# Replacements in an antibody Fv against the Mis18-binding protein 1 SANTA domain

The target was the SANTA domain of human Mis18-binding protein 1.

Target sequence: VQLQEWMIKSINNNTAICVEGKLIDVTNIYWHSNVIIERIEHNKLRTISGNVYILKGMIDQISMKEAGYPNYLIRKFMFGFPENWKE

Starting Fv, numbered sequentially along each chain: VH: EVQLVESGAEVKKPGSSVKVSCKASGGTFSDYDISWVRQAPGQGLEWMGRIEPLIGTTRYAQKFQGRVTITADESTSTAYMELSSLRSEDTAVYYCARQYADTPSFYFDYWGQGTTVTVSS VL: QSALTQPASVSGSLGQSVTISCTGTSSDISISNFLSWYQQHPGKAPNLMIYDTKRASGVSNRFSGSKSGNTASLTISGLQAEDEADYYCSSLASNSRWVFGGGTKLTVL

Predicted starting complex, target first:
């Protein structure tokens, strides 16, 4: 699954993270992942369901700010998941 | 095994509301989105809306916007659909159906047995 | 009108093949990767038959799905009496809303 204009979401009382964004090659369809359990690469992730997500482009900073995430977190995930993403 | 069990049939008067339940078993409730689809007698399937329990959002077909409310209770693995300001044309069988939350496959793999709602004066 | 167009009815004789079409009628509908097919017998809930071009678990290989452009097709070969049912296509439209086709009644002669 490939997403653009993506953001991260903290779920389950900040114990888990999923990703949300627009599906590539499909007009105006937003999609959300299950819980992210593995960082394969900075832009390539695996969910608890076994599906693989590829993140295209930078994080959607506007949506992240509107959702109330602090700037340091937005900057850490700017280009994908950092190696210490579980913090 | 995965099962979706809906509440029993309802007879309602015009202007009232109905709330149908859909209890899911087999699997983790938040792994799935739940849609509601209705079918009037002799008619086709009509998608009403969806709840995405993992992220807590809902989306409704424009025809039902303002009259339908879809909710979920994760602790009981139950989704609910409430339709207000009932009219005789709302007489239909109401199905719940599920879709796996993080799959790009766009299909409803399990369906409830259907709940008949009859609106008559 | 539905944004997915199906013929109202099709018919075929036992042992023959029939094809049911499903065509997106607006730019808001893409069926290339998002289409599924459902079978519904009278008084029963719909059952998933085909998602994209793949058969759902337990579905006979007499059922096949294909697509070309903005049209998907369900083909049923070796028609049997139990294939007589209503068939619906469904797809994800823009704004993440689901749409069903109007349905096709298959009559087995």
């Amino acid at each position: 699954v490939q997403l653009q204009e993506w953001m991260i979401k903290s779920i389950n009382n900040n114990t888990a993270i999923c990703v949300e964004g627009k599906l590539i090659d499909v007009t105006n369809i937003y999609w959300h992942s299950n819980v992210i359990i593995e960082r394969i690469e900075h832009n390539k992730l695996r969910t608890i369901s076994g599906n693989v997500y590829i993140l295209k482009g930078m994080i959607d900073q506007i949506s992240m700010k509107e959702a109330g995430y602090p700037n340091y977190l937005i900057r850490k995930f700017m280009f994908g998941f950092p190696e210490n993403w579980k913090e | 095994e995965v099962q979706l069990v809906e509440s029993g049939a309802e007879v309602k008067k015009p202007g009232s509301s109905v709330k149908v339940s859909c209890k899911a078993s087999g699997g983790t409730f938040s792994d799935y989105d739940i849609s509601w689809v209705r079918q009037a007698p002799g008619q086709g399937l009509e998608w009403m809306g969806r709840i995405e329990p993992l992220i807590g959002t809902t989306r409704y077909a424009q025809k039902f916007q303002g009259r339908v409310t879809i909710t979920a209770d994760e602790s009981t693995s139950t989704a609910y659909m409430e339709l207000s300001s009932l009219r005789s044309e709302d007489t239909a069988v109401y199905y719940c159906a599920r879709q796996y939350a993080d799959t790009p496959s766009f299909y409803f793999d399990y369906w409830g047995q259907g709940t008949t709602v009859t609106v008559s004066s | 009108q539905s944004a997915l167009t199906q013929p109202a009815s099709v018919s075929g004789s036992l042992g023959q093949s029939v094809t049911i079409s499903c065509t997106g009628t607006s730019s808001d509908i893409s069926i290339s990767n998002f289409l599924s097919w459902y079978q519904q017998h009278p008084g029963k809930a719909p059952n998933l038959m085909i998602y994209d071009t793949k058969r759902a678990s337990g579905v006979s290989n007499r059922f096949s799905g294909s697509k070309s452009g903005n049209t998907a097709s369900l083909t049923i070969s070796g028609l049997q009496a139990e294939d007589e049912a209503d068939y619906y296509c469904s797809s994800l439209a823009s704004n993440s809303r689901w749409v069903f086709g109007g349905g096709t009644k298959l009559t087995v002669l």

The structures and binding effects described here, however plausible, were computed and not measured.

## Round 1: VH threonine 103 to glutamate, VL asparagine 95 to serine

Thr103 lay in CDR-H3 and Asn95 in CDR-L3. Their partners were unknown because the starting Fv, the first working design, had no reliably modelled position on the target. The predicted outcome was a probable loss of affinity, and neither replacement was kept. The variant's position was equally uncertain.

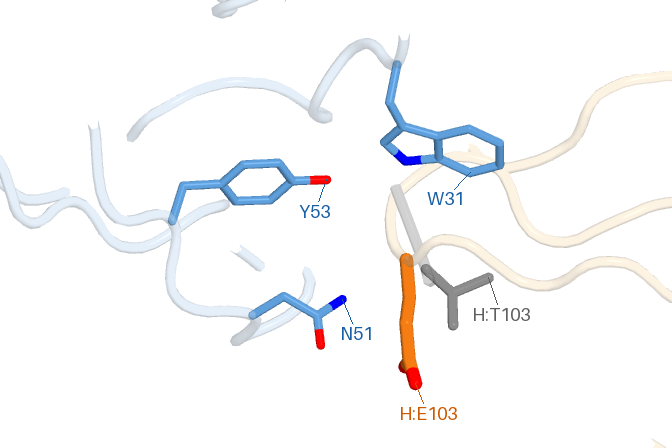
VH threonine 103 to glutamate, with the old side chain gray, the new one orange, and target Trp31, Asn51 and Tyr53 blue. The close-ups each come from a single predicted structure, whose polar contacts are dashed; a bond that most other predictions lack is treated as absent in the text.

## Round 2: VH glutamate 52 to threonine, VL leucine 92 to isoleucine

These replacements removed a negative charge from CDR-H2 and shifted a hydrophobic branch in CDR-L3. The pair worsened predicted binding and was dropped. No dependable structure emerged to explain why.

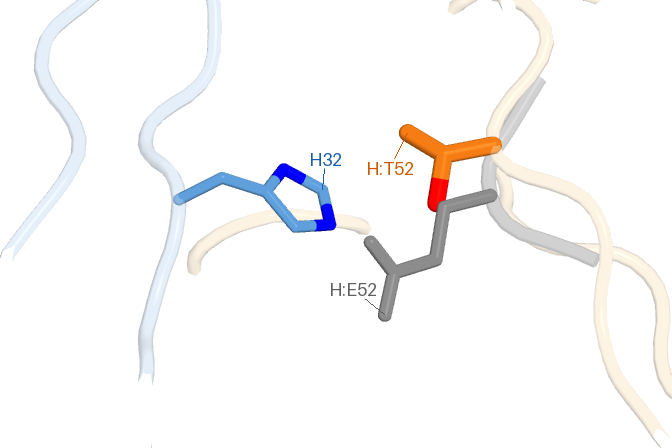
VH threonine in place of glutamate 52, shown with target His32.

## Round 3: VH leucine 54 to isoleucine, VH alanine 101 to aspartate

One replacement reshaped an aliphatic side chain in CDR-H2, and the other added a carboxylate to CDR-H3. Computed affinity was lower than that of the working design, which was retained. The binding geometry remained unresolved.

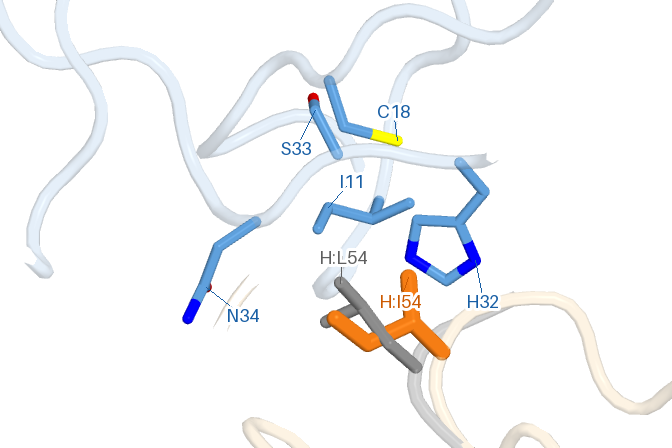
VH leucine 54 to isoleucine, with target Ile11, Cys18, His32, Ser33 and Asn34.

## Round 4: VH leucine 54 to tryptophan, VL serine 96 to leucine

Both replacements added hydrophobic bulk, in CDR-H2 and CDR-L3 respectively. The prediction was a loss of affinity, and both were discarded. The extra nonpolar surface had not yielded a well-defined complex.

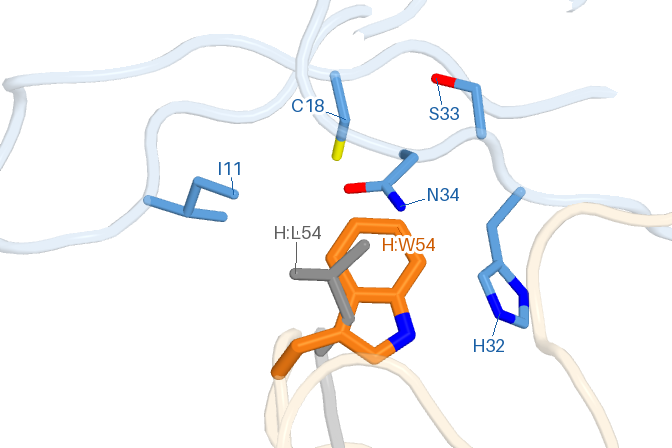
VH leucine 54 to tryptophan, with target Ile11, Cys18, His32, Ser33 and Asn34.

## Round 5: VH glutamate 52 to histidine, VL asparagine 95 to histidine

Imidazole rings took the place of an acid in CDR-H2 and an amide in CDR-L3. Together they weakened modelled binding and were set aside. Neither ring could be assigned a partner.

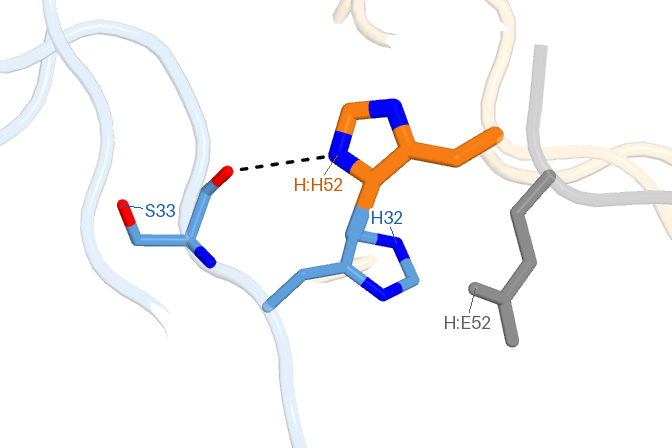
VH glutamate 52 to histidine, with target His32 and Ser33.

## Round 6: VH aspartate 31 to asparagine, VH threonine 103 to serine

This conservative pair removed a charge from CDR-H1 and a methyl group from CDR-H3. The variant's expected affinity fell below that of the working design, and it was not kept. Its placement was too uncertain to suggest a cause.

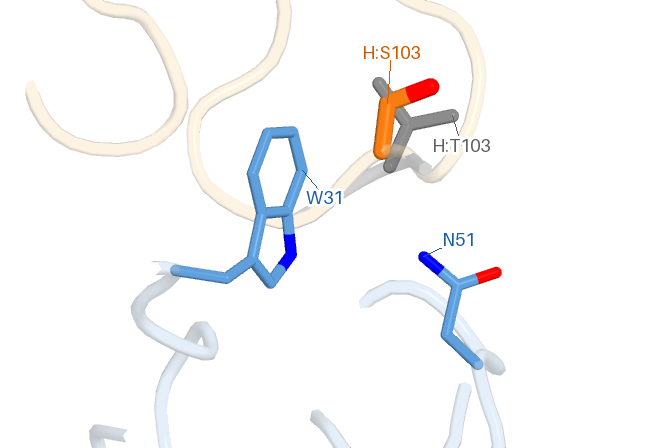
VH threonine 103 to serine, with target Trp31 and Asn51.

## Round 7: VH leucine 54 to tryptophan, VL serine 96 to valine

The CDR-H2 tryptophan returned, now with valine in CDR-L3. The predicted result was a loss of affinity, again without a trustworthy structure, and the pair was dropped. Rounds 4 and 7 both added the indole and removed the serine hydroxyl, so either change might have been responsible.

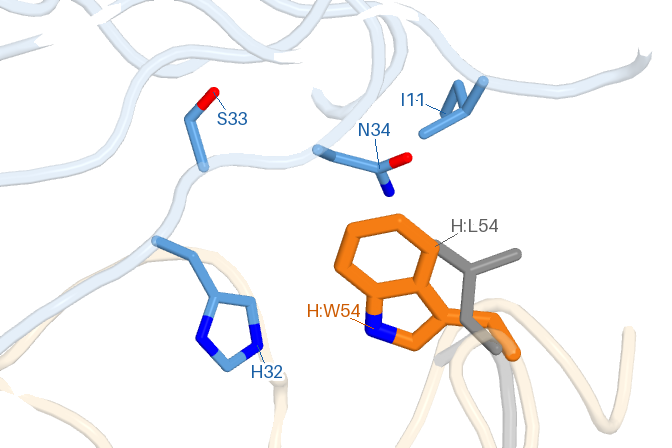
VH leucine 54 to tryptophan, with the earlier binder superimposed on the new pose, and target Ile11, His32, Ser33 and Asn34.

## Round 8: VH aspartate 31 to histidine, VL asparagine 95 to alanine

CDR-H1 exchanged an acid for a ring, while the CDR-L3 side chain shrank to a methyl group. This left predicted binding about the same and the contacts still undefined. The starting Fv remained the working design.

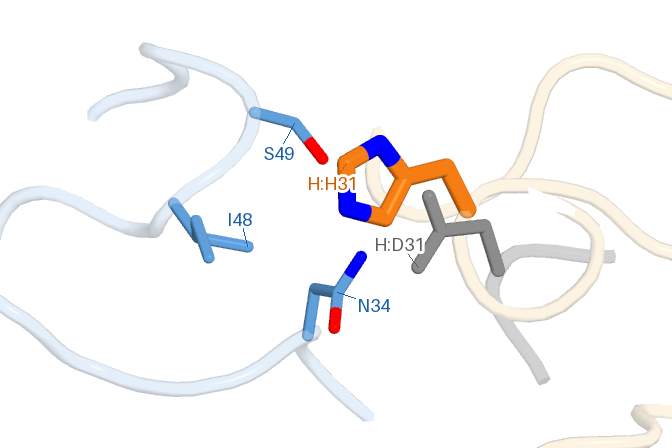
VH aspartate 31 to histidine, with target Asn34, Ile48 and Ser49.

## Round 9: VH alanine 101 to phenylalanine, VL asparagine 95 to glycine

CDR-H3 received an aromatic ring and CDR-L3 gave up a side chain, at positions with no established partners. Computed affinity was far higher than before, and the variant became the working design.

The Fv now adopted a defined position. VH Phe101 lay against target His32, Ser33 and Asn34, and its backbone hydrogen-bonded to target Trp31. VL Gly95 formed a main-chain hydrogen bond with the backbone of target Asn28. The ring plausibly supplied packing surface that alanine lacked, while glycine may have allowed a loop conformation less accessible to asparagine, serine, histidine or alanine. Their contributions could not be separated.

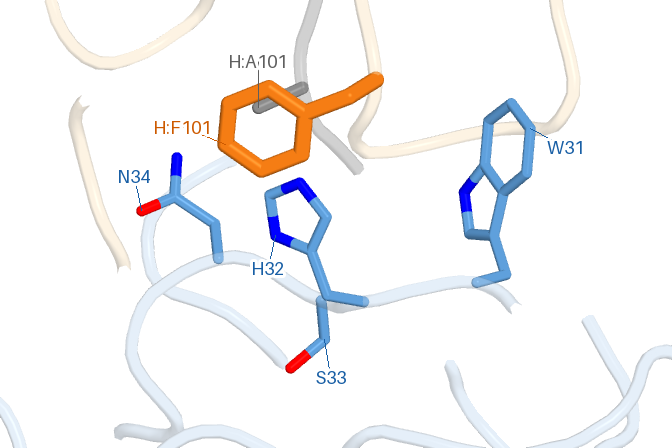
VH alanine 101 to phenylalanine, with target Trp31, His32, Ser33 and Asn34.

## Round 10: VH threonine 103 to serine, VL isoleucine 29 to valine

VH Thr103 rested against target Asn51, whereas VL Ile29, in CDR-L1, had no persistent target contact. The predicted outcome was a loss of affinity, and the working design stood.

VH Ser103 only grazed target Val1, Trp31, Asn51 and Tyr53, and VL Val29 remained unengaged. Neighboring VH Asp102 gained a hydrogen bond to target Ser49 but lost one to Asn51, along with its packing against both. That loosening may have outweighed two other additions: a hydrogen bond from VH Asp33 to target His32, and contact between VH Ile55 and target Lys9.

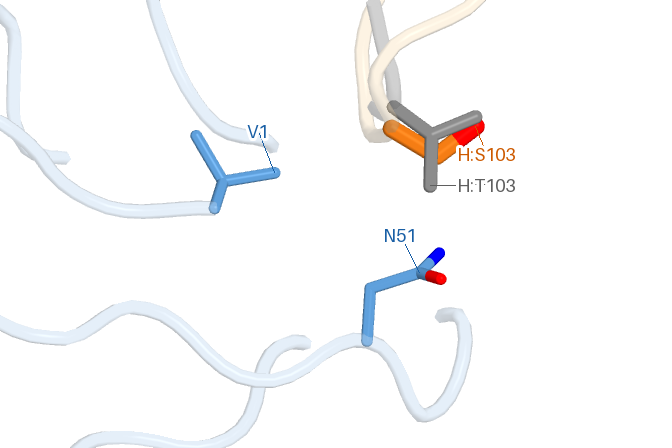
VH threonine 103 to serine, with target Val1 and Asn51.

## Round 11: VH aspartate 102 to histidine, VL glycine 95 to glutamine

VH Asp102, in CDR-H3, hydrogen-bonded to target Thr47, Asn51, Tyr53 and the backbone of Asn34, and nestled against these residues and Ser49. VL Gly95 held the backbone of target Asn28. The variant's predicted affinity was far lower, and it was rejected.

The Fv could no longer be placed reliably. Histidine probably fitted poorly among hydrogen-bond donors suited to a compact carboxylate, and glutamine may have disfavored the conformation that glycine allowed. Either could have dominated.

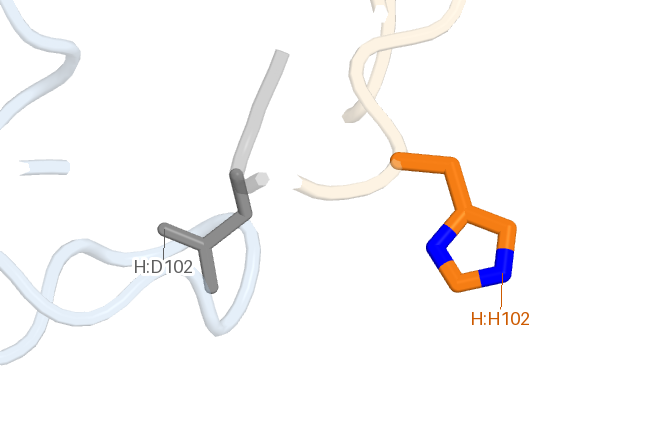
VH aspartate 102 to histidine, with the earlier binder superimposed on the new pose and no target residue near enough to draw.

## Round 12: VH threonine 103 to serine, VH serine 105 to aspartate

Within CDR-H3, Thr103 leaned on target Asn51 and Ser105 had no lasting target partner. Expected affinity was lower than that of the working design, so the pair was not adopted.

VH Ser103 merely brushed target Trp31, and Asp105 found no steady contact. VH Tyr100 lost its hydrogen bond to target Asn51, while VH Asp102 lost packing against target Ser49 and a backbone hydrogen bond to target Tyr53. VH Asp33 and Ile55 again gained contacts, but these apparently did not offset the disturbance to CDR-H3.

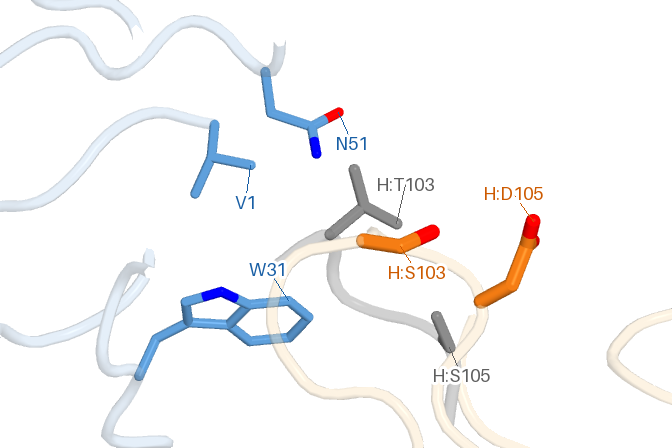
VH threonine 103 to serine and serine 105 to aspartate, with target Val1, Trp31 and Asn51.

## Round 13: VH glutamate 52 to serine, VL tryptophan 98 to valine

VH Glu52 lay against target His32, while VL Trp98, in CDR-L3, made no consistent target contact. The predicted outcome was a gain of affinity, and both replacements entered the working design.

VH Ser52 kept the contact with target His32 and added a hydrogen bond to it, as did VH Asp33. VH Ile55 reached target Lys9, and the backbone of VH Thr103 bonded to target Trp31. In exchange, VH Asp102 lost the same contacts as in round 12, and VH Phe106 left target Leu23.

A small hydroxyl side chain may have suited target His32, although threonine had not helped in round 2, with a different companion and background. VL Val98 had no steady target partner, but removing the indole could have helped indirectly by letting the loops resettle.

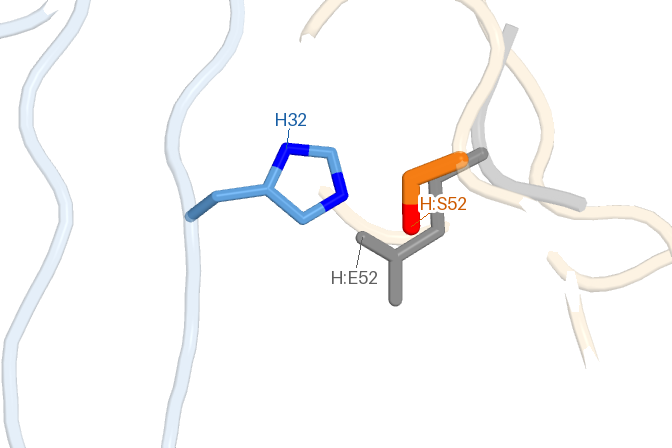
VH glutamate 52 to serine, with target His32.

## Round 14: VH tyrosine 100 to proline, VH phenylalanine 101 to alanine

VH Tyr100 hydrogen-bonded to target Ser49. VH Phe101 covered target His32 through Asn34 and bonded through its backbone to target Trp31. Replacing both worsened modelled binding, so the aromatic residues were retained.

VH Pro100 and Ala101 made only glancing contact with target Trp31 and His32, respectively. VH Asp102 rearranged its backbone bonds, and VL Leu92 lost its packing against target Trp31. Reduced aromatic surface was a likely cause, though proline's rigidity may also have mattered.

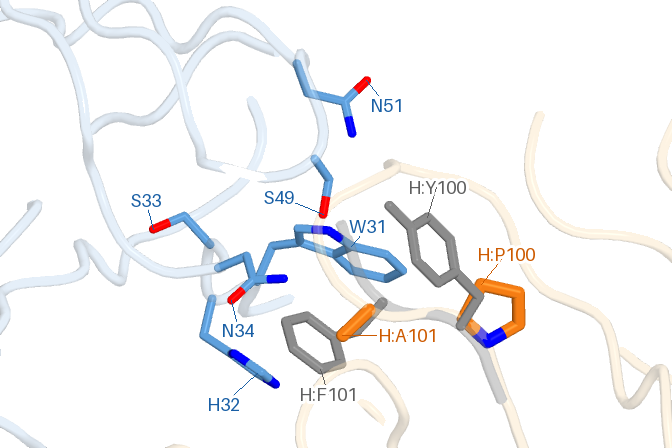
VH tyrosine 100 to proline and phenylalanine 101 to alanine, with target Trp31 through Asn34, Ser49 and Asn51.

## Round 15: VH threonine 103 to serine, VH serine 105 to aspartate

The pair from round 12 was applied to the newer working design, in which VH Thr103 bonded to target Trp31 through its backbone and VH Ser105 skimmed the same residue. Computed affinity was slightly higher, and both replacements were carried forward.

VH Ser103 preserved the backbone bond, and Asp105 remained marginal. VH Asp102 lost its bond to the backbone of target Asn34 and its packing against target Asn51, so the contacts did not explain the gain. The contrast with round 12 suggested that threonine's methyl group became dispensable once that residue no longer leaned on target Asn51.

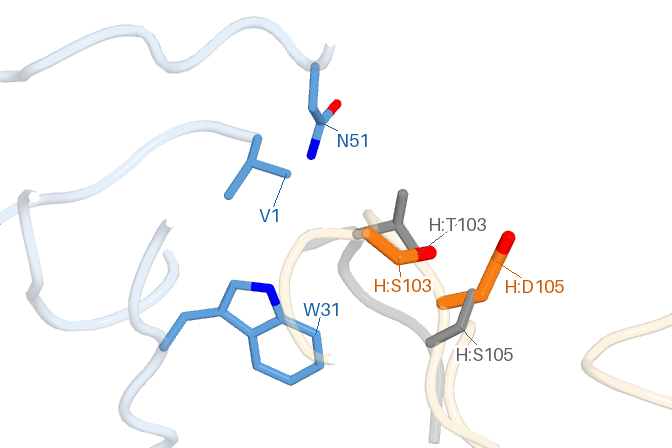
VH threonine 103 to serine and serine 105 to aspartate, shown with target Val1, Trp31 and Asn51.

## What the predictions favored

The best design came from round 15 and combined VH Ser52, Phe101, Ser103 and Asp105 with VL Gly95 and Val98. It was predicted to bind far better than the starting Fv, with moderate confidence in its interface.

Final Fv: VH: EVQLVESGAEVKKPGSSVKVSCKASGGTFSDYDISWVRQAPGQGLEWMGRISPLIGTTRYAQKFQGRVTITADESTSTAYMELSSLRSEDTAVYYCARQYFDSPDFYFDYWGQGTTVTVSS VL: QSALTQPASVSGSLGQSVTISCTGTSSDISISNFLSWYQQHPGKAPNLMIYDTKRASGVSNRFSGSKSGNTASLTISGLQAEDEADYYCSSLASGSRVVFGGGTKLTVL

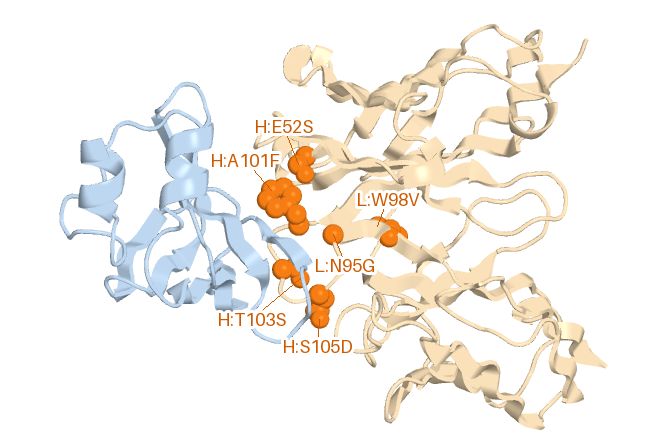
The final complex, with the target pale blue, the binder pale orange and side chains that differ from the start as orange spheres.

The predictions favored a CDR-H3 laid along target Trp31 through Asn34, with an aromatic ring at VH 101 and backbone bonds from VH 101 and 103 to target Trp31. A compact carboxylate at VH 102 engaged target Thr47, Ser49, Asn51 and Tyr53, supported at Ser49 by VH Tyr100. Small polar side chains at VH 33 and 52 bonded to target His32, and VH Asp31 to target Asn34. Aliphatic residues at VH 54 and 55 covered target Ile11 and Lys9.

Nonpolar VL Phe34 and Leu92 met the target patch of Leu23, Val26, Ile29 and Trp31. Glycine at VL 95, flanked by serines, completed the interface, the three residues bonding to target Asn28 and the backbone of Tyr30.

The predictions disfavored variants that replaced VH Asp102 and VL Gly95, stripped the rings from VH 100 and 101, or combined tryptophan at VH 54 with a hydrophobic residue at VL 96. Each preference rested on paired replacements, and those at VH 103 and 105 depended on the surrounding sequence.